# Designing a minibinder for an Aphidinae DUF4806 protein

The target is a DUF4806 domain-containing protein from Aphidinae.

Target sequence: MSADCPLPIDNEIDLNILEDKTLGDLKFKNNLIHELSCVGGKHLKAAVKRIMSKLFTNSFLSMFSFSGKKGKKKFCDLFILPIILKSIKKQLKFKNTSDHEIEEPIKIYLAQAPFADKNKK

Starting binder sequence: DQEVMDAINSLMRAIRNFILNSQILAQAIRNGDSLQEVQAIFDFVMEIAALMVKATKNLRKAIRRYLRRLAGGGDDDDDDDDDDD

Predicted starting complex, target first:
């Protein structure tokens, strides 16, 4: 059915395996949400960045945009998105944060992913 | 069309897991598991149902784009606006 998927995810097969585990196994889903909720971050943008970098490589994310414009795959349709949203809201200081507020830093992170590795030498 | 095939696969994945967890719910009820456990499994099943609905809408959109392309309508005029109602 599914196998362990090492993080960060760098290909679609491993993404699908992780998502299938979150859809098929309530305990796995809850444990992942807990683990992601513990990565910290003083502000929403920092917390989102930490979760995204734990889950995905920037090279893989460069294939996506949030809404799928310009031939890119749609991030907003992924089954992992609800997991990210729940992980942020599990943190006490963000529990009342709307989905739209969380999605905005995600959109920015996706837009920056194609360029992220060139910023550091 | 890869977008249509991806949408079909996503829907099938959601359906399979809905069936699996509905069976787990039924077994928890037969076993007399606690109200808290049964409620948690039920809530999970309902979350998967919502994902199935979203996957169905995405499949409909993907099919519409594919059929428009076959009819010669071009790729650049799809108004799949970000509905946020």
């Amino acid at each position: 059915m599914s196998a362990d998927c090492p993080l960060p995810i760098d290909n679609e097969i491993d993404l699908n395996i992780l998502e299938d585990k979150t859809l098929g196994d309530l305990k796995f889903k809850n444990n992942l949400i807990h683990e992601l909720s513990c990565v910290g971050g003083k502000h929403l943008k920092a917390a989102v960045k930490r979760i995204m970098s734990k889950l995905f490589t920037n090279s893989f994310l460069s294939m996506f945009s949030f809404s799928g414009k310009k031939g890119k795959k749609k991030f907003c349709d992924l089954f992992i998105l609800p997991i990210i949203l729940k992980s942020i809201k599990k943190q006490l200081k963000f529990k009342n944060t709307s989905d739209h507020e969380i999605e905005e830093p995600i959109k920015i992170y996706l837009a920056q992913a194609p360029f992220a590795d060139k910023n550091k030498k | 069309d890869q977008e249509v095939m991806d949408a079909i696969n996503s829907l099938m994945r959601a359906i399979r897991n809905f069936i699996l967890n509905s069976q787990i719910l039924a077994q928890a009820i037969r076993n007399g598991d606690s109200l808290q456990e049964v409620q948690a499994i039920f809530d999970f099943v309902m979350e998967i149902a919502a994902l199935m609905v979203k996957a169905t809408k995405n499949l409909r959109k993907a099919i519409r784009r594919y059929l428009r392309r076959l009819a010669g309508g071009g790729d650049d005029d799809d108004d799949d606006d970000d509905d946020d109602d």

All structures and binding effects described here are computed, not measured.

## The target's L23 patch and the binder's tail

Binder F44, on helix 2, rests against target L23, D25, L26 and K29. What happens with F44->M?

Result: The change is predicted to impair binding, so the starting design remains the parent sequence, the best so far and the basis for the next mutant. M44 keeps target L23 and L26 but loses D25 and K29, while binder I48 picks up L23. A flexible chain probably covers this patch less well than a flat ring.

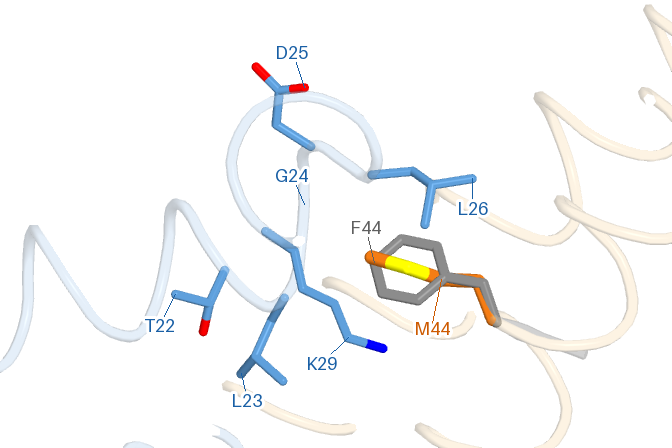
F44->M near target L23, D25, L26 and K29, with the old side chain in gray, the new one in orange and target residues in blue. The close-ups each come from a single predicted structure, whose polar contacts are dashed; a bond that most other predictions lack is treated as absent in the text.

In the binder's acidic tail, D80 has no lasting target contact and D82 only grazes target S67. What do D80->E and D82->E do?

Result: Predicted binding is essentially unchanged, and the parent sequence stays. Neither glutamate settles against the target. Both changes preserve charge in a loop that seems to contribute little.

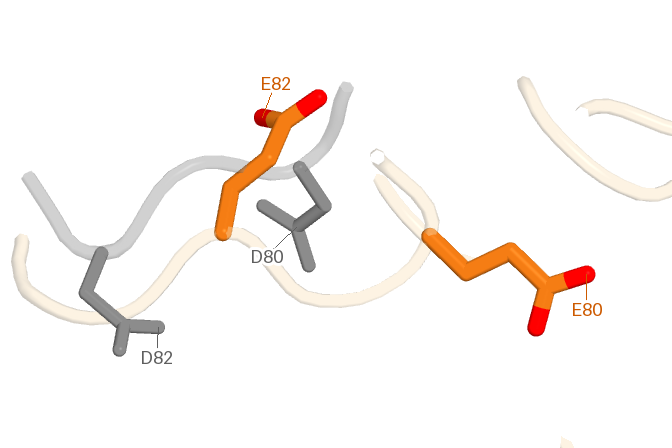
D80->E and D82->E, with the old binder laid onto the new pose and no target residue near enough to draw.

Binder N17, on helix 1, lies against target L23 and hydrogen bonds to the backbone of target G24. How does N17->D fare?

Result: This mutant is far less likely to bind, by the model, and is dropped. It has no reliable predicted placement on the target. Aspartate cannot donate the amide's hydrogen bond, and its charge may be repelled by nearby target D20.

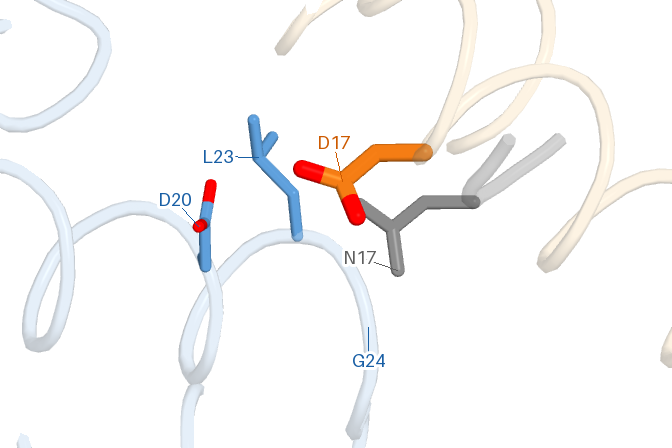
N17->D beside target D20, L23 and G24.

What if the same asparagine, with its contacts to target L23 and G24, undergoes N17->F?

Result: The change is expected to enhance affinity greatly, and it enters the parent sequence. F17 lies across target D20, L23 and G24. Burying this helix surface under a ring apparently outweighs the lost hydrogen bond to G24. Binder D6 also loses its salt bridge to target K73, and binder R13 its hydrogen bond to the side chain of target N16.

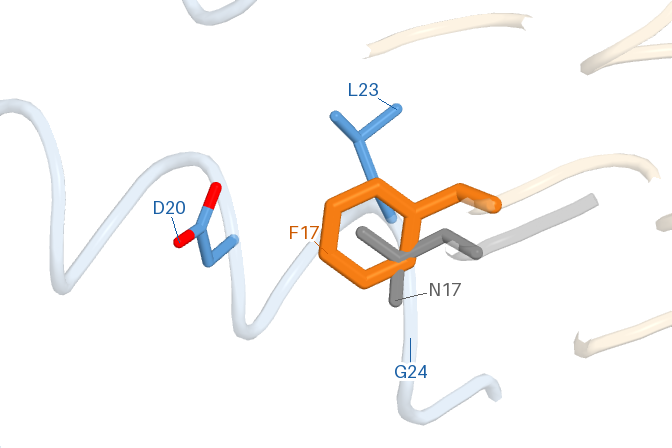
N17->F with target D20, L23 and G24.

Binder A14 touches target F79, and F17 covers target D20, L23 and G24. Binder L20 brushes G24, while D78 in the tail has no stable partner. What follows from A14->Q, F17->R, L20->E and D78->S together?

Result: Predicted binding is sharply reduced, and none of the changes is kept. The model cannot place the mutant with confidence. Turning nonpolar positions polar or charged plausibly spoils the contact face of helix 1, though no single change can be blamed.

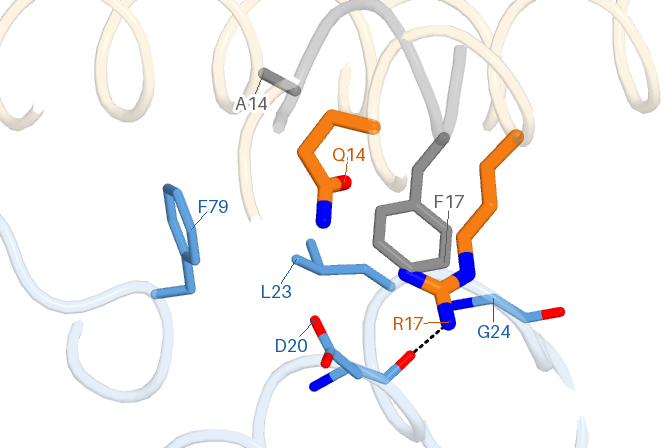
F17->R and A14->Q near target D20, L23, G24 and F79.

## Charged and polar contacts around the patch

Binder E47, on helix 2, forms a salt bridge with target K29. What is the effect of E47->R?

Result: The mutant scores far below the parent sequence, so E47 stays. R47 puts a positive charge close to target K29 and K86, most likely replacing attraction with repulsion.

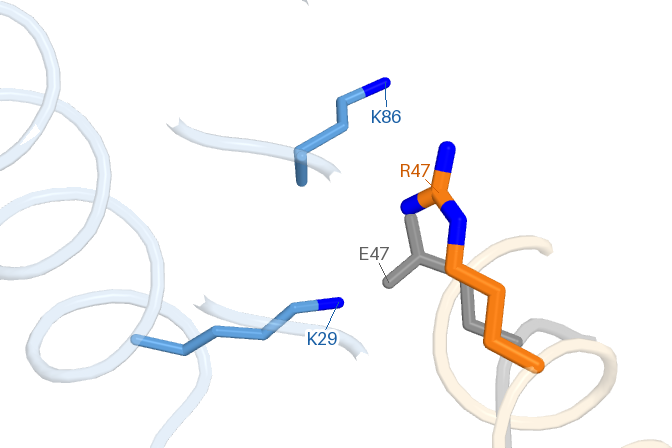
E47->R beside target K29 and K86.

Binder L20 makes only glancing contact with target G24. How does L20->Q affect the design?

Result: The mutant is about as likely to bind as the parent sequence, by the model, and is not adopted. Q20 skims target G24 just as leucine does, which suggests that this edge position accepts either a nonpolar or a neutral polar side chain.

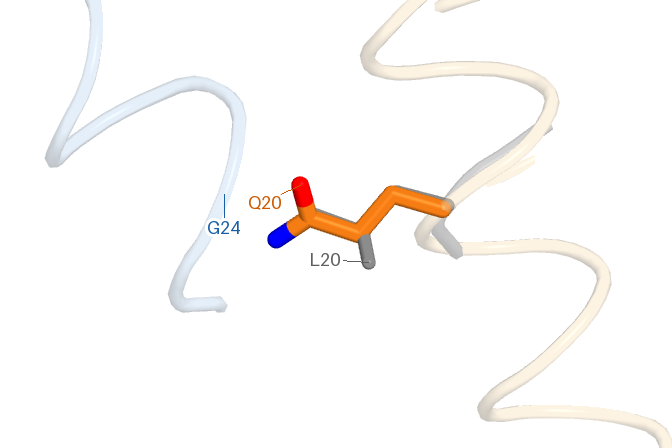
L20->Q next to target G24.

Binder R13 forms salt bridges with target E19 and D20, hydrogen bonds to the target's N16 backbone and, like binder A14, touches target F79. Binder E47 pairs with target K29, and binder K54 bonds to the target's C76 backbone. What comes of R13->Y, A14->F, E47->Y and K54->L?

Result: The set is predicted to impair binding severely and is discarded. No dependable bound structure emerges. Removing complementary charges from both helices is a likely cause, but crowding by the new rings could also contribute.

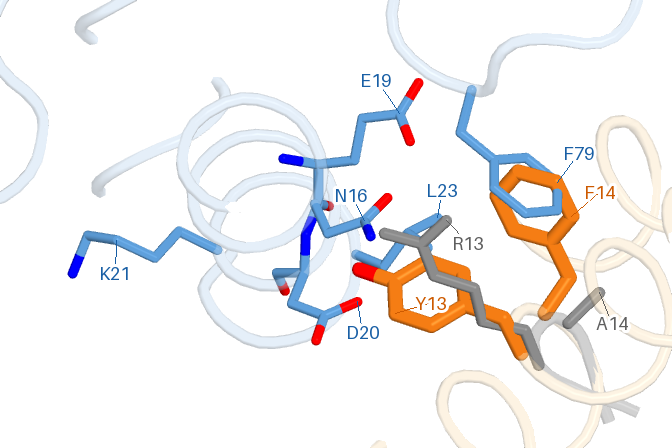
R13->Y and A14->F, with the mutant laid onto the earlier design's pose, near target N16, E19, D20, L23 and F79.

Binder N21 hydrogen bonds to the backbone of target L23, and binder F44 sits against target L23, L26 and K29. What do N21->Q and F44->H do together?

Result: Predicted binding is improved, and this mutant becomes the parent sequence. Q21 touches target G24 and bonds to its backbone. H44 keeps the ring's contacts and adds hydrogen bonds to target K29 and the L23 backbone, while binder A14 eases away from target F79. Adding polar bonds while retaining a ring may explain the gain, though the credit cannot be divided between the changes.

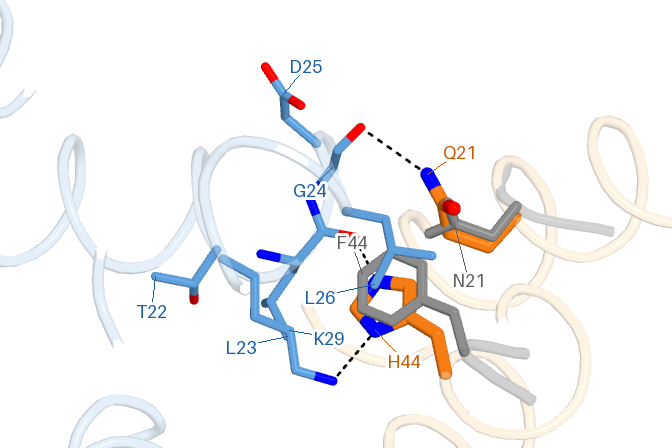
F44->H and N21->Q among target L23, G24, L26 and K29.

## The target surface at D20, L23 and G24

Binder F17 covers this surface, and binder I48 just reaches L23. Binder E47 pairs with target K29 and K86, and binder K54 with target D77 and the C76 backbone. How does a mutant with F17->W, E47->S, I48->M and K54->Q compare?

Result: It scores far below the parent sequence and is set aside. W17 keeps the ring's contacts and hydrogen bonds to target D20, and M48 settles against target L23. However, S47 offers only a hydrogen bond to target K29, Q54 has no lasting contact, and binder Q21 no longer rests against target G24. The lost salt bridges may dominate, although tryptophan's bulk could also matter.

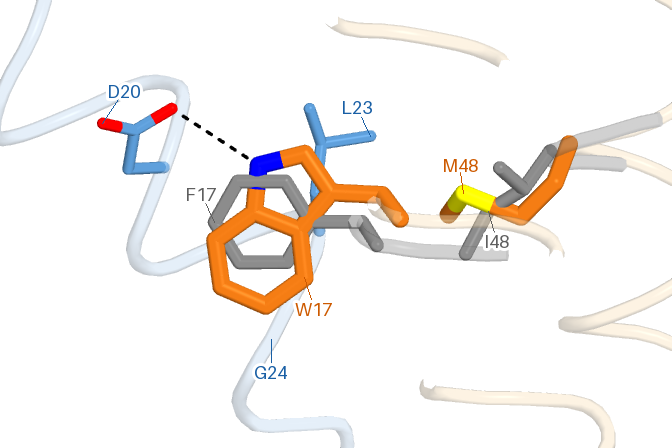
F17->W and I48->M with target D20, L23 and G24.

What happens when F17->Y alone adds a hydroxyl to the ring covering target D20, L23 and G24?

Result: Predicted binding stays about level, and F17 is retained. Y17 covers the same residues and hydrogen bonds to target D20. That bond perhaps only repays the cost of taking the polar groups out of water.

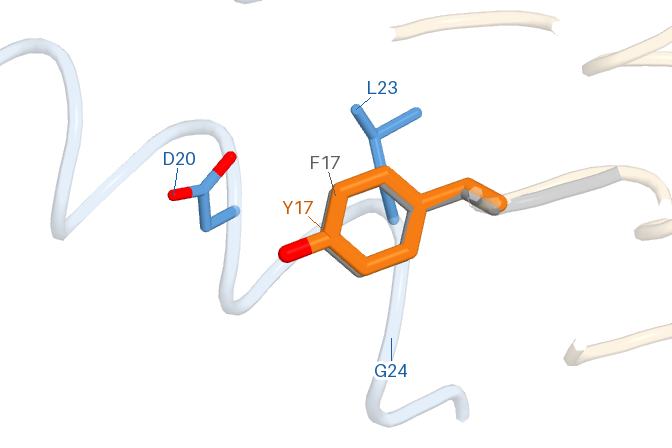
F17->Y beside target D20, L23 and G24.

Binder F17 spans target D20, L23 and G24, and binder Q21 bonds to the G24 backbone. Binder V53 and D76 make no persistent target contact. What is the outcome of F17->H, Q21->N, V53->P and D76->A?

Result: These changes are expected to reduce affinity greatly, and the parent sequence stands. H17 keeps the ring's contacts and hydrogen bonds to target D20, while N21 returns to the target's L23 backbone. Binder D6 comes near the similarly charged target E12. These contacts hardly explain so large a drop. Proline may disrupt helix 2, but its effect is not isolated.

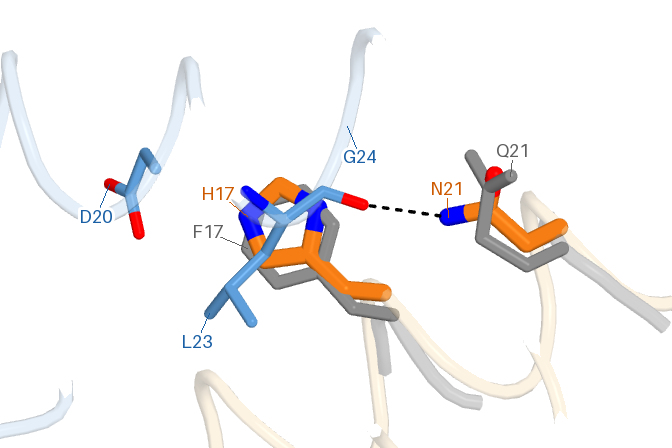
F17->H and Q21->N near target D20, L23 and G24.

## Target L23, F79 and the flanking charges

On binder helix 1, A14 only grazes target F79, while M5, L20 and A26 have no consistent target contact. What do M5->R, A14->L, L20->Q and A26->I bring?

Result: The combination is predicted to improve binding, and all four changes pass into the parent sequence. L14 nestles against target L23 and F79, Q20 brushes target G24, and R5 and I26 find no regular partner. Leucine filling nonpolar space is the likeliest explanation, especially as L20->Q alone is neutral, but A14->L is not tested separately.

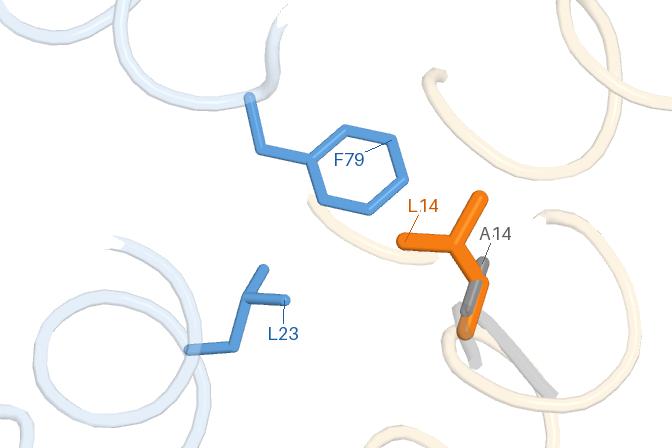
A14->L with target L23 and F79.

Binder E47 forms salt bridges with target K29 and K86. How does shortening it through E47->D play out?

Result: The mutant scores about level with the parent sequence, which keeps E47. D47 pairs with the same lysines. Taken with the arginine mutant, this suggests that negative charge matters more here than exact length.

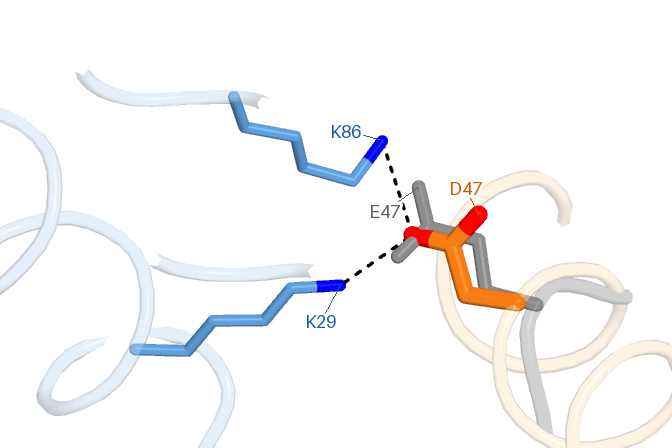
E47->D near target K29 and K86.

Binder F17 still lies over target D20, L23 and G24. What does F17->V do?

Result: By the model, this mutant is less likely to bind, and it is not kept. V17 reaches only target L23. Valine is nonpolar but probably too short to cover the surface, and its branching near the backbone is also less suited to a helix.

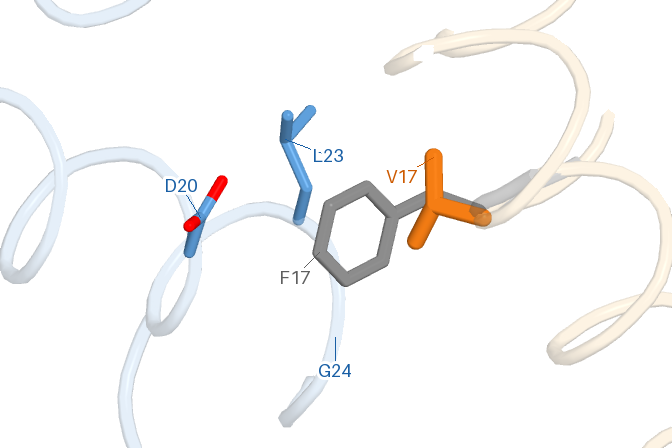
F17->V beside target D20, L23 and G24.

Alongside F17 on that surface, binder L51 leans on target F79. In the binder's tail, D83 skims target K69, and D85 skims target F66 and K107. What happens with F17->Y, L51->Q, D83->E and D85->E?

Result: Predicted binding is roughly unchanged, so the parent sequence carries on. Y17 again hydrogen bonds to target D20, Q51 lightly touches target L23, F79 and P82, and the tail's faint contacts vanish. Position 51 seems to tolerate glutamine, although opposing effects could be cancelling.

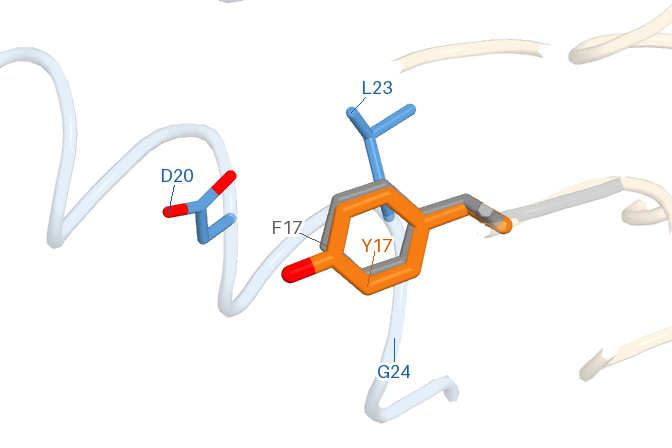
F17->Y with target D20, L23 and G24.

How does the design respond when F17->M puts a long, flexible chain in place of the ring over target D20, L23 and G24?

Result: The change is expected to reduce affinity, and F17 stays. M17 contacts target D20 and L23 but misses G24. As with valine, nonpolar character seems unable to make up for the breadth of a ring.

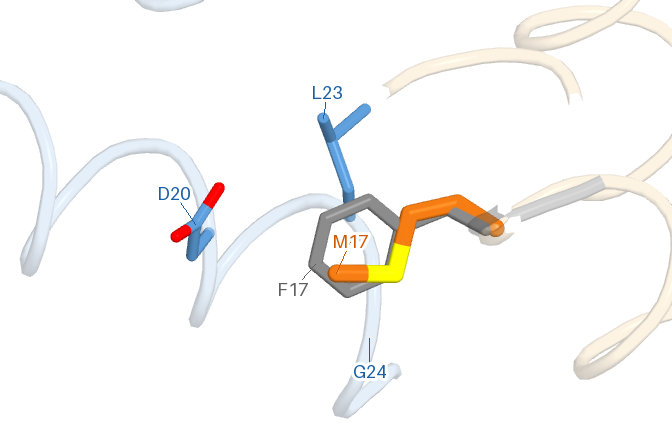
F17->M near target D20, L23 and G24.

Binder R13 pairs with target E19 and D20 and also contacts target F79 and the N16 backbone. Binder L14 touches target L23 and F79. What follows from R13->E and L14->F?

Result: Predicted binding is greatly reduced, and neither change is kept. E13 loses the arginine's contacts and sits near the negative target D20, while F14 keeps only target L23. The binder shifts position, and its R65 is no longer close to target K74. Charge reversal is a plausible cause, though the larger residue at 14 may share the blame.

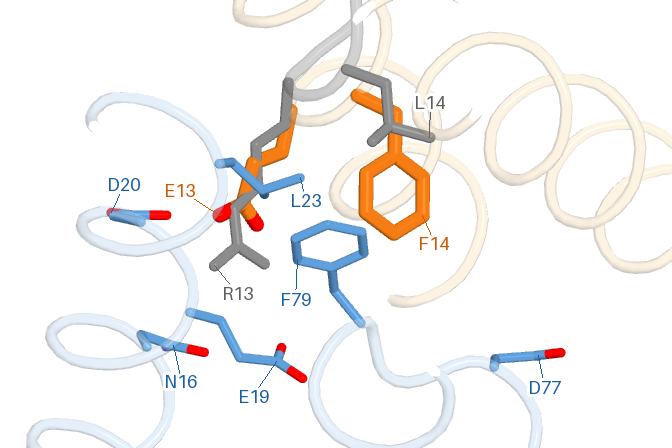
R13->E and L14->F among target N16, E19, D20, L23 and F79.

## The interface as a whole

The best design carries M5->R, A14->L, N17->F, L20->Q, N21->Q, A26->I and F44->H. It scores far above the starting design, and its interface is predicted with confidence.

Final binder sequence: DQEVRDAINSLMRLIRFFIQQSQILIQAIRNGDSLQEVQAIFDHVMEIAALMVKATKNLRKAIRRYLRRLAGGGDDDDDDDDDDD

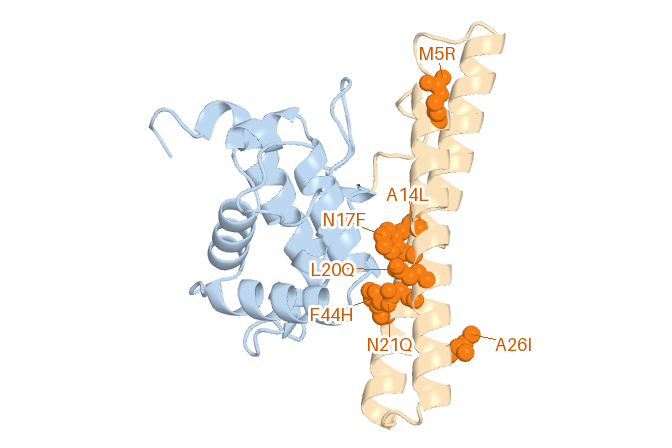
The whole final complex, with the target in pale blue, the binder in pale orange and side chains that differ from the start as orange spheres.

The predictions favor a binder that surrounds target L23 with well-fitting side chains. The clearest preference is phenylalanine or tyrosine at binder position 17, spanning target D20, L23 and G24. Leucine at 14 reaches target L23 and F79, while glutamine at 21 and histidine at 44 hydrogen bond to the target backbone, though support for these three comes only from combined changes.

Around this core, the model prefers complementary charges. Binder position 47 calls for glutamate or aspartate facing target K29 and K86. Binder R13, opposite target E19 and D20, and binder K54, opposite target C76 and D77, also look worth keeping, although neither is changed alone. Binder positions 20 and 51 and the tail appear more forgiving.

The predictions argue against aspartate, valine or methionine at 17, methionine at 44 and positive charge at 47. Less directly, they also discourage an acid at 13, proline within helix 2, and giving up salt bridges in exchange for extra bulk.